The target was DNA-directed RNA polymerase subunit omega from Candidatus Schekmanbacteria.

Target sequence: MDIIVEKSIEKIKNRYLLVVLAARRARQLGAGFEPLVETKRSKPTIIALEEIAEGKASVETDENED

Starting minibinder: DDDDDDDERRLLRLLLELIEAAESLARNPEAFAREARADGTFGRELRRDIAERSGLPSDERSVGRAVIRSFVNFVRDFRDEVLRELRALQ

Folding the sequences together gives this model.
Amino acid sequence: MDIIVEKSIEKIKNRYLLVVLAARRARQLGAGFEPLVETKRSKPTIIALEEIAEGKASVETDENED
Amino acid sequence: DDDDDDDERRLLRLLLELIEAAESLARNPEAFAREARADGTFGRELRRDIAERSGLPSDERSVGRAVIRSFVNFVRDFRDEVLRELRALQ
Repeated sequence: MDIIVEKSIEKIKNRYLLVVLAARRARQLGAGFEPLVETKRSKPTIIALEEIAEGKASVETDENED
Repeated sequence: DDDDDDDERRLLRLLLELIEAAESLARNPEAFAREARADGTFGRELRRDIAERSGLPSDERSVGRAVIRSFVNFVRDFRDEVLRELRALQ
């Protein structure tokens, strides 16, 4: 049962990008940034996965045009 | 509770499996280049990190090496954090 991991992979599709995004968020969360999801978890890496699974930790770029 | 800790240990170990796959990609520059071309978002996120942390390299070859180095750094940082969290559950 790896529902969080499976959902994260479905959202990102690229497991290498997943690692990059999760690492960035985990660092930010450890530095005191507020979680983007409602969670009872305390571990930054797991919170980062939850954020990705919920579609909250996506790439921050200009809006997609087209 | 013990069930919550077991669940988190399992998630962290699965993260280590993803990290191992990423480390394998980092050791193969040709596969890395193919992946970066196949997924433009992947390449852009790494270049964004380079720009945020230091000045951008001025030529394409230097940018390519910087992108791979950024990826290696992300993977290493993530692995270190995951291992730290696993040790905390011991």

All structures and binding changes here were computed, not measured at the bench.

When E to L at position 8 and F to W at position 42 were introduced into the starting binder, predicted binding weakened. In helix 1, leucine still touched target I46 but could not keep the glutamate's salt bridges to target R41 and K43. In helix 3, tryptophan traded target V20 for N14. Either change could have been costly.

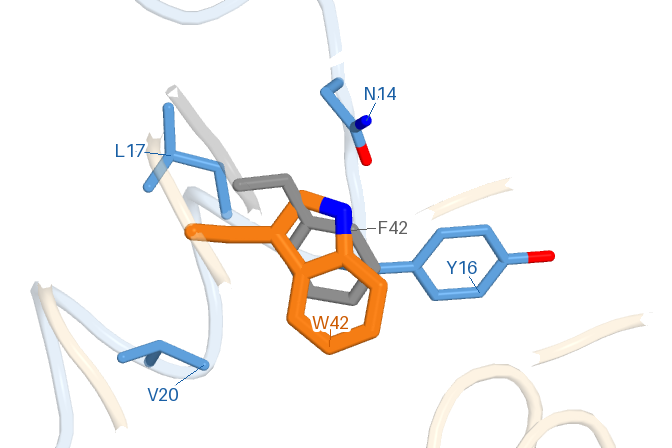
F to W at position 42, old side chain gray and new orange, with target N14, Y16, L17 and V20 in blue. Dashes in these pictures mark polar contacts in a single prediction; the text counts only contacts that most of the models share.

E to R at position 8 and L to F at position 11, applied to the starting design, yielded a looser predicted binder. F11 added a contact with target D2, but R8 only grazed target K43, and binder D7 also lost its bridge to target R41. A positive charge probably suited this basic patch poorly.

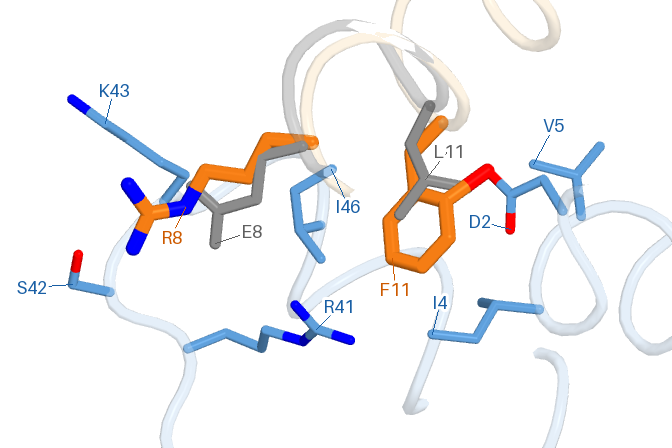
E to R at position 8 and L to F at position 11, with target D2, I4, R41 and K43.

For L to M at position 11 with R to S at position 48, predicted binding held. Methionine reached beyond target I4 to V5, I46 and L49, while serine removed a positive charge near target R24. Neither apparent advantage showed in the outcome, and the starting design remained the running best.

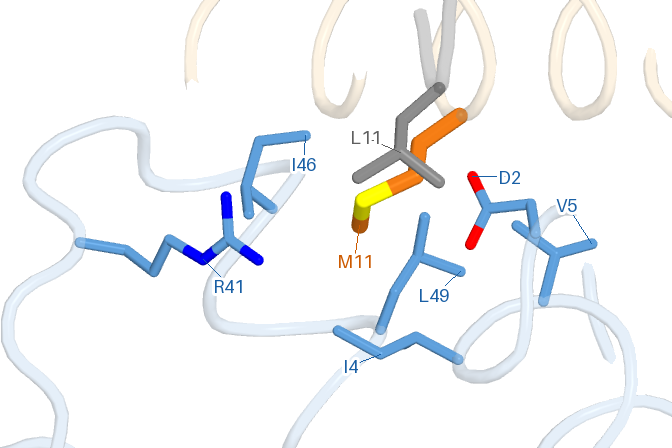
L to M at position 11, with target I4, V5, I46 and L49.

The candidate with L to A at position 14 and F to H at position 78 was predicted to lose affinity sharply. L14 had rested against target D2 and V5, and F78, in helix 4, against target A22, A23 and T45. Both swaps removed hydrophobic surface, a plausible cause, but the complex was too uncertain to read new contacts from.

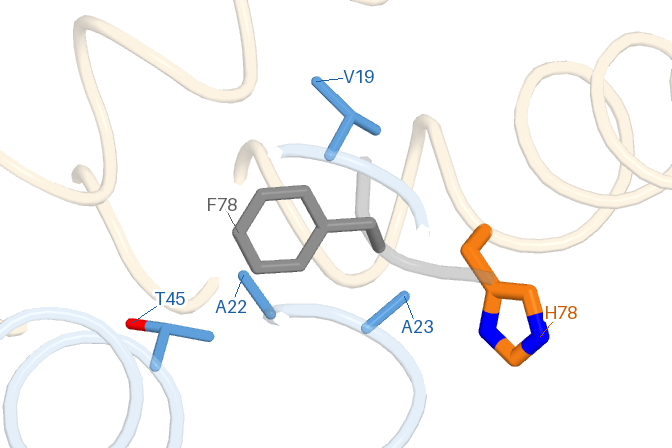
F to H at position 78, laid onto the earlier pose, with target A22, A23 and T45.

The model suggested that L to F at position 14 and E to R at position 52 left affinity higher than before. The phenyl ring gave up target D2 and lay against target V5, I9, L18 and L49, a hydrophobic cluster suited to a large nonpolar group. Position 52 made no lasting target contact before or after, so F14 seemed the likelier contributor, though it was not tested alone. Both swaps were carried forward.

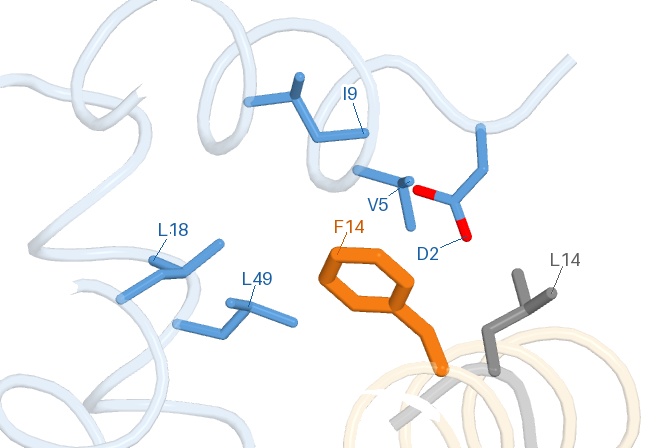
L to F at position 14, with target V5, I9, L18 and L49.

When E to D at position 45 and E to R at position 85 entered this new running best, predicted binding fell steeply. The shorter D45 kept target V59 but lost target L17, L21, R24 and E60. R85 touched target P44, where glutamate had lain against target K43 and hydrogen-bonded to T45. New salt bridges from the binder's N-terminus apparently could not compensate.

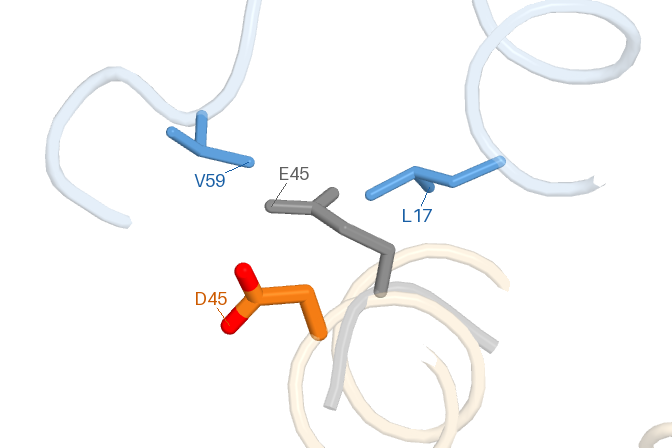
E to D at position 45, with target L17 and V59 and the old binder laid onto the new pose.

I to W at position 19 and D to Y at position 39 yielded a far looser predicted binder. I19 had only brushed target V19, while loop residue D39 had hydrogen-bonded to target N14. The large rings may have been hard to accommodate, but this candidate could not be placed reliably on the target.

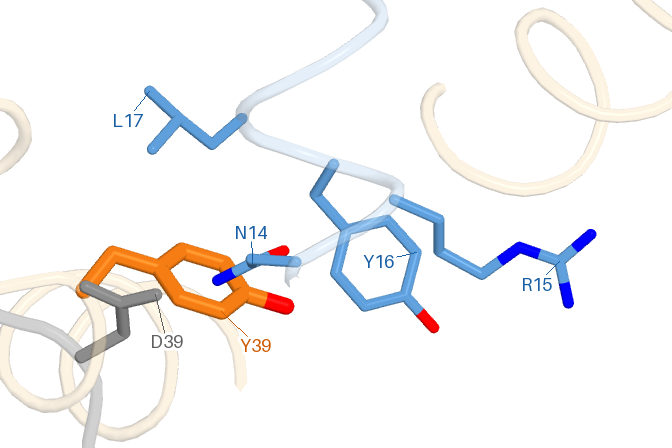
D to Y at position 39, laid onto the earlier pose, with target N14, R15, Y16 and L17.

With E to D at position 8 and R to G at position 52, modelled binding held, and neither swap was kept. Aspartate preserved the bridges to target R41 and K43 and the contact with I46, suggesting that charge mattered more than length here. G52, like the arginine, had no stable target partner.

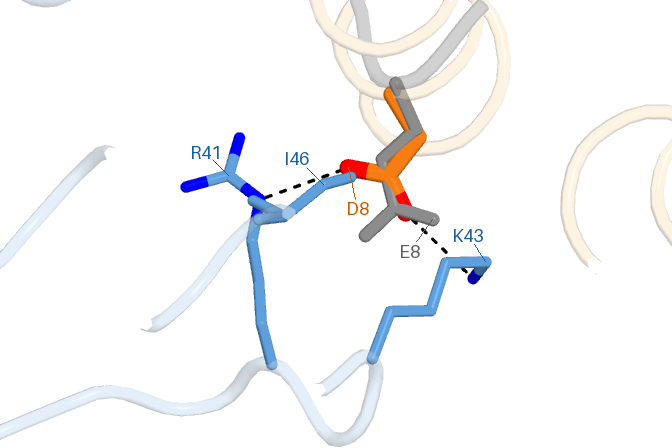
E to D at position 8, with target R41, K43 and I46.

L to I at position 11 with D to E at position 49 was computed to be about affinity-neutral. Isoleucine kept target I4 and I46 but released D2 and L49, and binder E49 touched target R24 without the former salt bridge. Those contacts looked dispensable, and the running best stood.

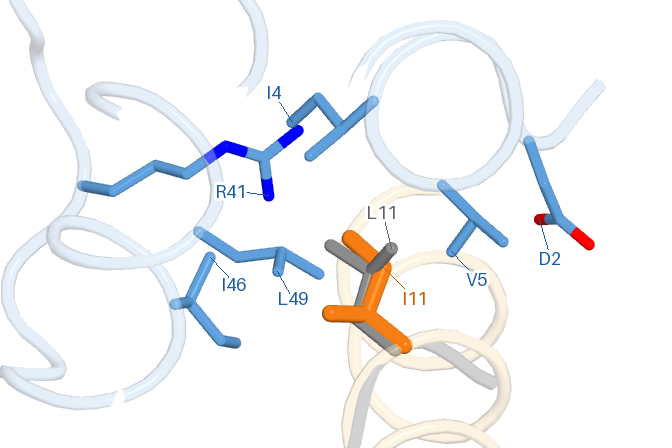
L to I at position 11, with target D2, I4, I46 and L49.

The model suggested that L to V at position 15 and F to T at position 42 lowered affinity. Valine still met target T45 and L49, but threonine lost the ring's hold on target Y16 and L17, and the binder shifted. Binder T41 and E45 also left target L17, as though helix 3 had lost an anchor.

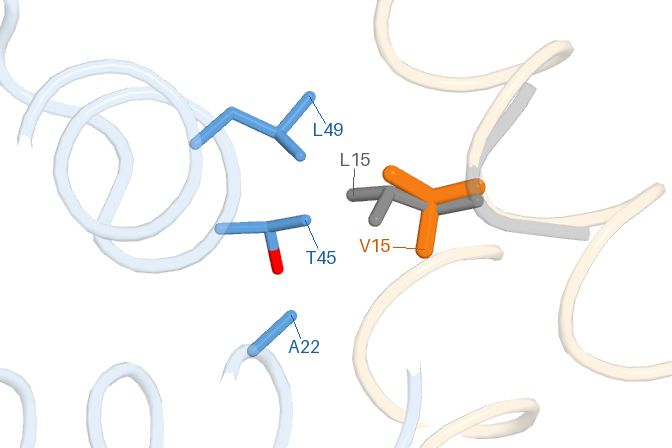
L to V at position 15, with target A22, T45 and L49.

When F to Y at position 42 and F to L at position 71 were introduced, predicted binding weakened. Tyrosine kept target L17 but lost Y16, while binder L71 moved from target V20 to Y16. The hydrogen bond from binder D39 to target N14 also disappeared. The added hydroxyl may have fitted this largely nonpolar surface poorly, though the smaller L71 could also have mattered.

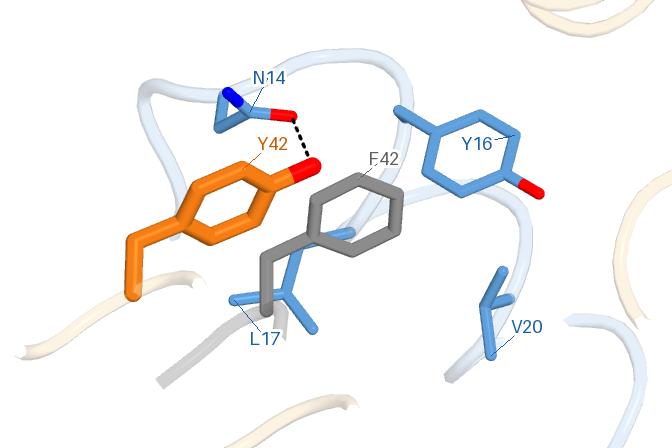
F to Y at position 42, with target N14, Y16, L17 and V20.

L to I at position 11 and F to N at position 74, applied together, yielded a tighter predicted binder, and both were kept. I11 retained target D2 and I46. F74 had covered target V20, A23 and R24, whereas asparagine merely skimmed A23 and R27. These thinner contacts did not explain the gain, although a new hydrogen bond from binder E85 to the backbone of target T45 may have helped.

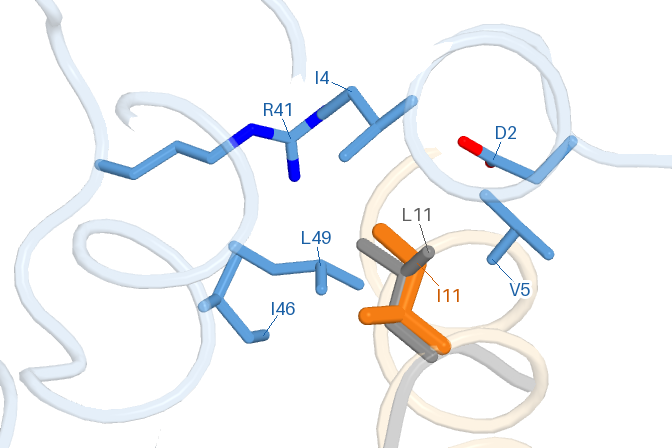
L to I at position 11, with target D2, I4, V5 and I46.

For F to I at position 42 with E to D at position 85, predicted binding worsened. Isoleucine held target Y16 and L17 but missed V20, which F42 reached in the running best. Aspartate still hydrogen-bonded to target T45 but lost the bond to its backbone. Both replacements kept the general chemistry and perhaps lacked the reach.

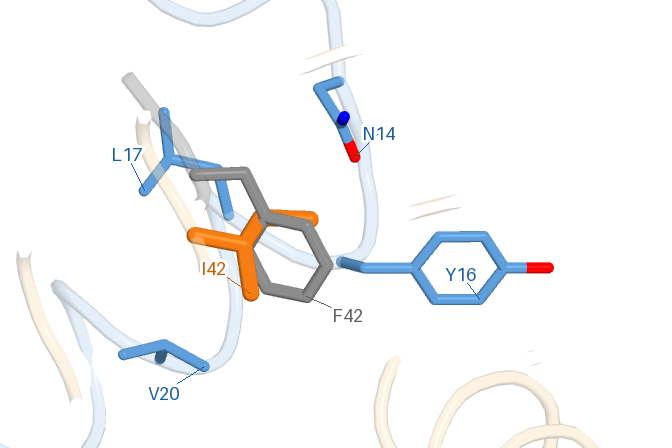
F to I at position 42, with target Y16, L17 and V20.

The candidate combining F to A at position 14 and F to Y at position 42 came out as affinity-reducing in the prediction. Of the target's hydrophobic cluster, alanine touched only V5. The binder moved, and Y42 hydrogen-bonded to the backbone of target A57, away from Y16, L17 and V20. Disturbing both hydrophobic anchors probably let it slide.

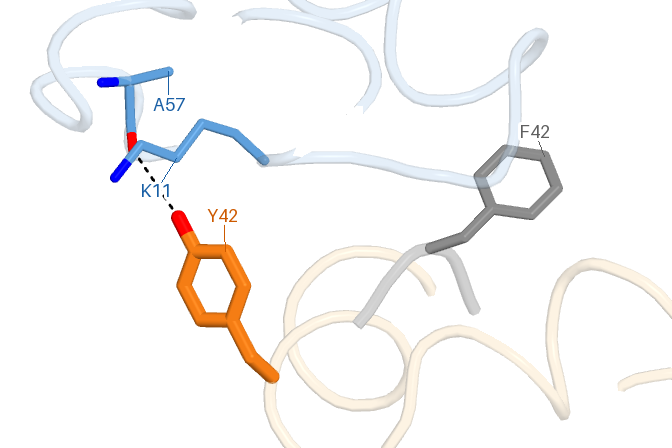
F to Y at position 42, with target K11 and A57 and the old binder laid onto the new pose.

The model suggested that R to Y at position 48 and V to E at position 82 left affinity far lower. Tyrosine removed the charge near target R24 but found no steady partner, while E82 added a hydrogen bond to target T45, which valine had simply touched. Burying a carboxylate may have cost more than that bond repaid. Farther off, binder F14 lost target L49.

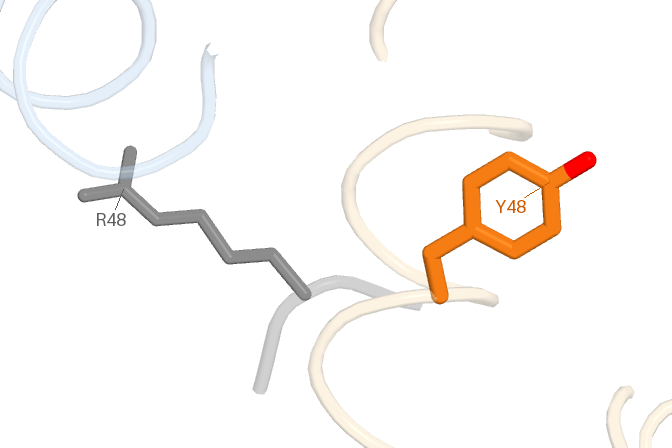
R to Y at position 48, with the old binder laid onto the new pose and no target residue near enough to draw.

When D to Q at position 7 and E to A at position 45 were introduced, predicted binding improved, and both swaps were kept. D7 had bridged to target R41 but sat near the acidic target D2, and neutral glutamine hydrogen-bonded to both. Alanine kept only target V59, giving up contacts that included a salt bridge to target R24, but no longer put an acid beside target E60. Relief of repulsion at either site could explain the gain.

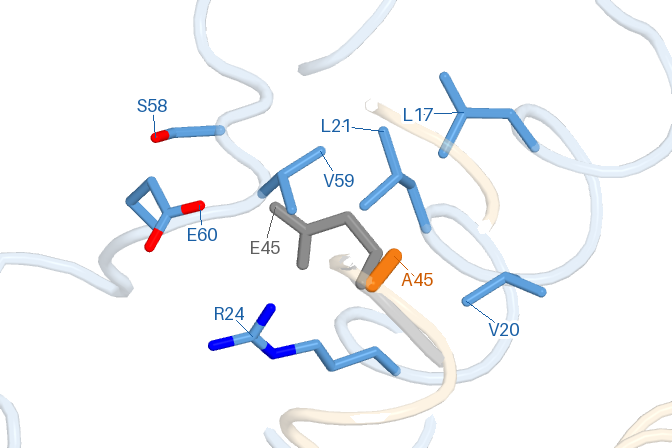
E to A at position 45, with target L17, L21, R24, V59 and E60.

That candidate was the overall best, predicted to bind far better than the start. Its changed residues were Q7, I11, F14, A45, R52 and N74.

Final sequence: DDDDDDQERRILRFLLELIEAAESLARNPEAFAREARADGTFGRALRRDIARRSGLPSDERSVGRAVIRSFVNNVRDFRDEVLRELRALQ

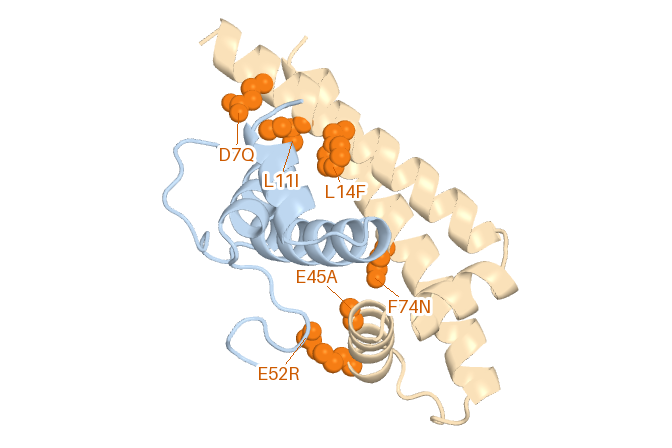
The final complex, target pale blue and binder pale orange, with side chains that differ from the start as orange spheres.

Because the swaps came in pairs, the preferences at single positions remained inferences. The predictions favored phenylalanine at binder position 14, against target V5, I9, L18 and L49, and at position 42, against target Y16, L17 and V20. They favored an acid at position 8 for target R41 and K43, and glutamate at 85 for target T45. On thinner evidence, they supported keeping binder D39 by target N14, and nonpolar F78 and V82 by target T45.

Position 11 accepted several aliphatic side chains, position 74 needed no ring, and neutral residues did well at 7 and 45, where the target presented both charges. The predictions weighed against shrinking F14, replacing F42 even with another aromatic, removing the acid at 8, shortening or reversing the charge of E85, and charging position 82.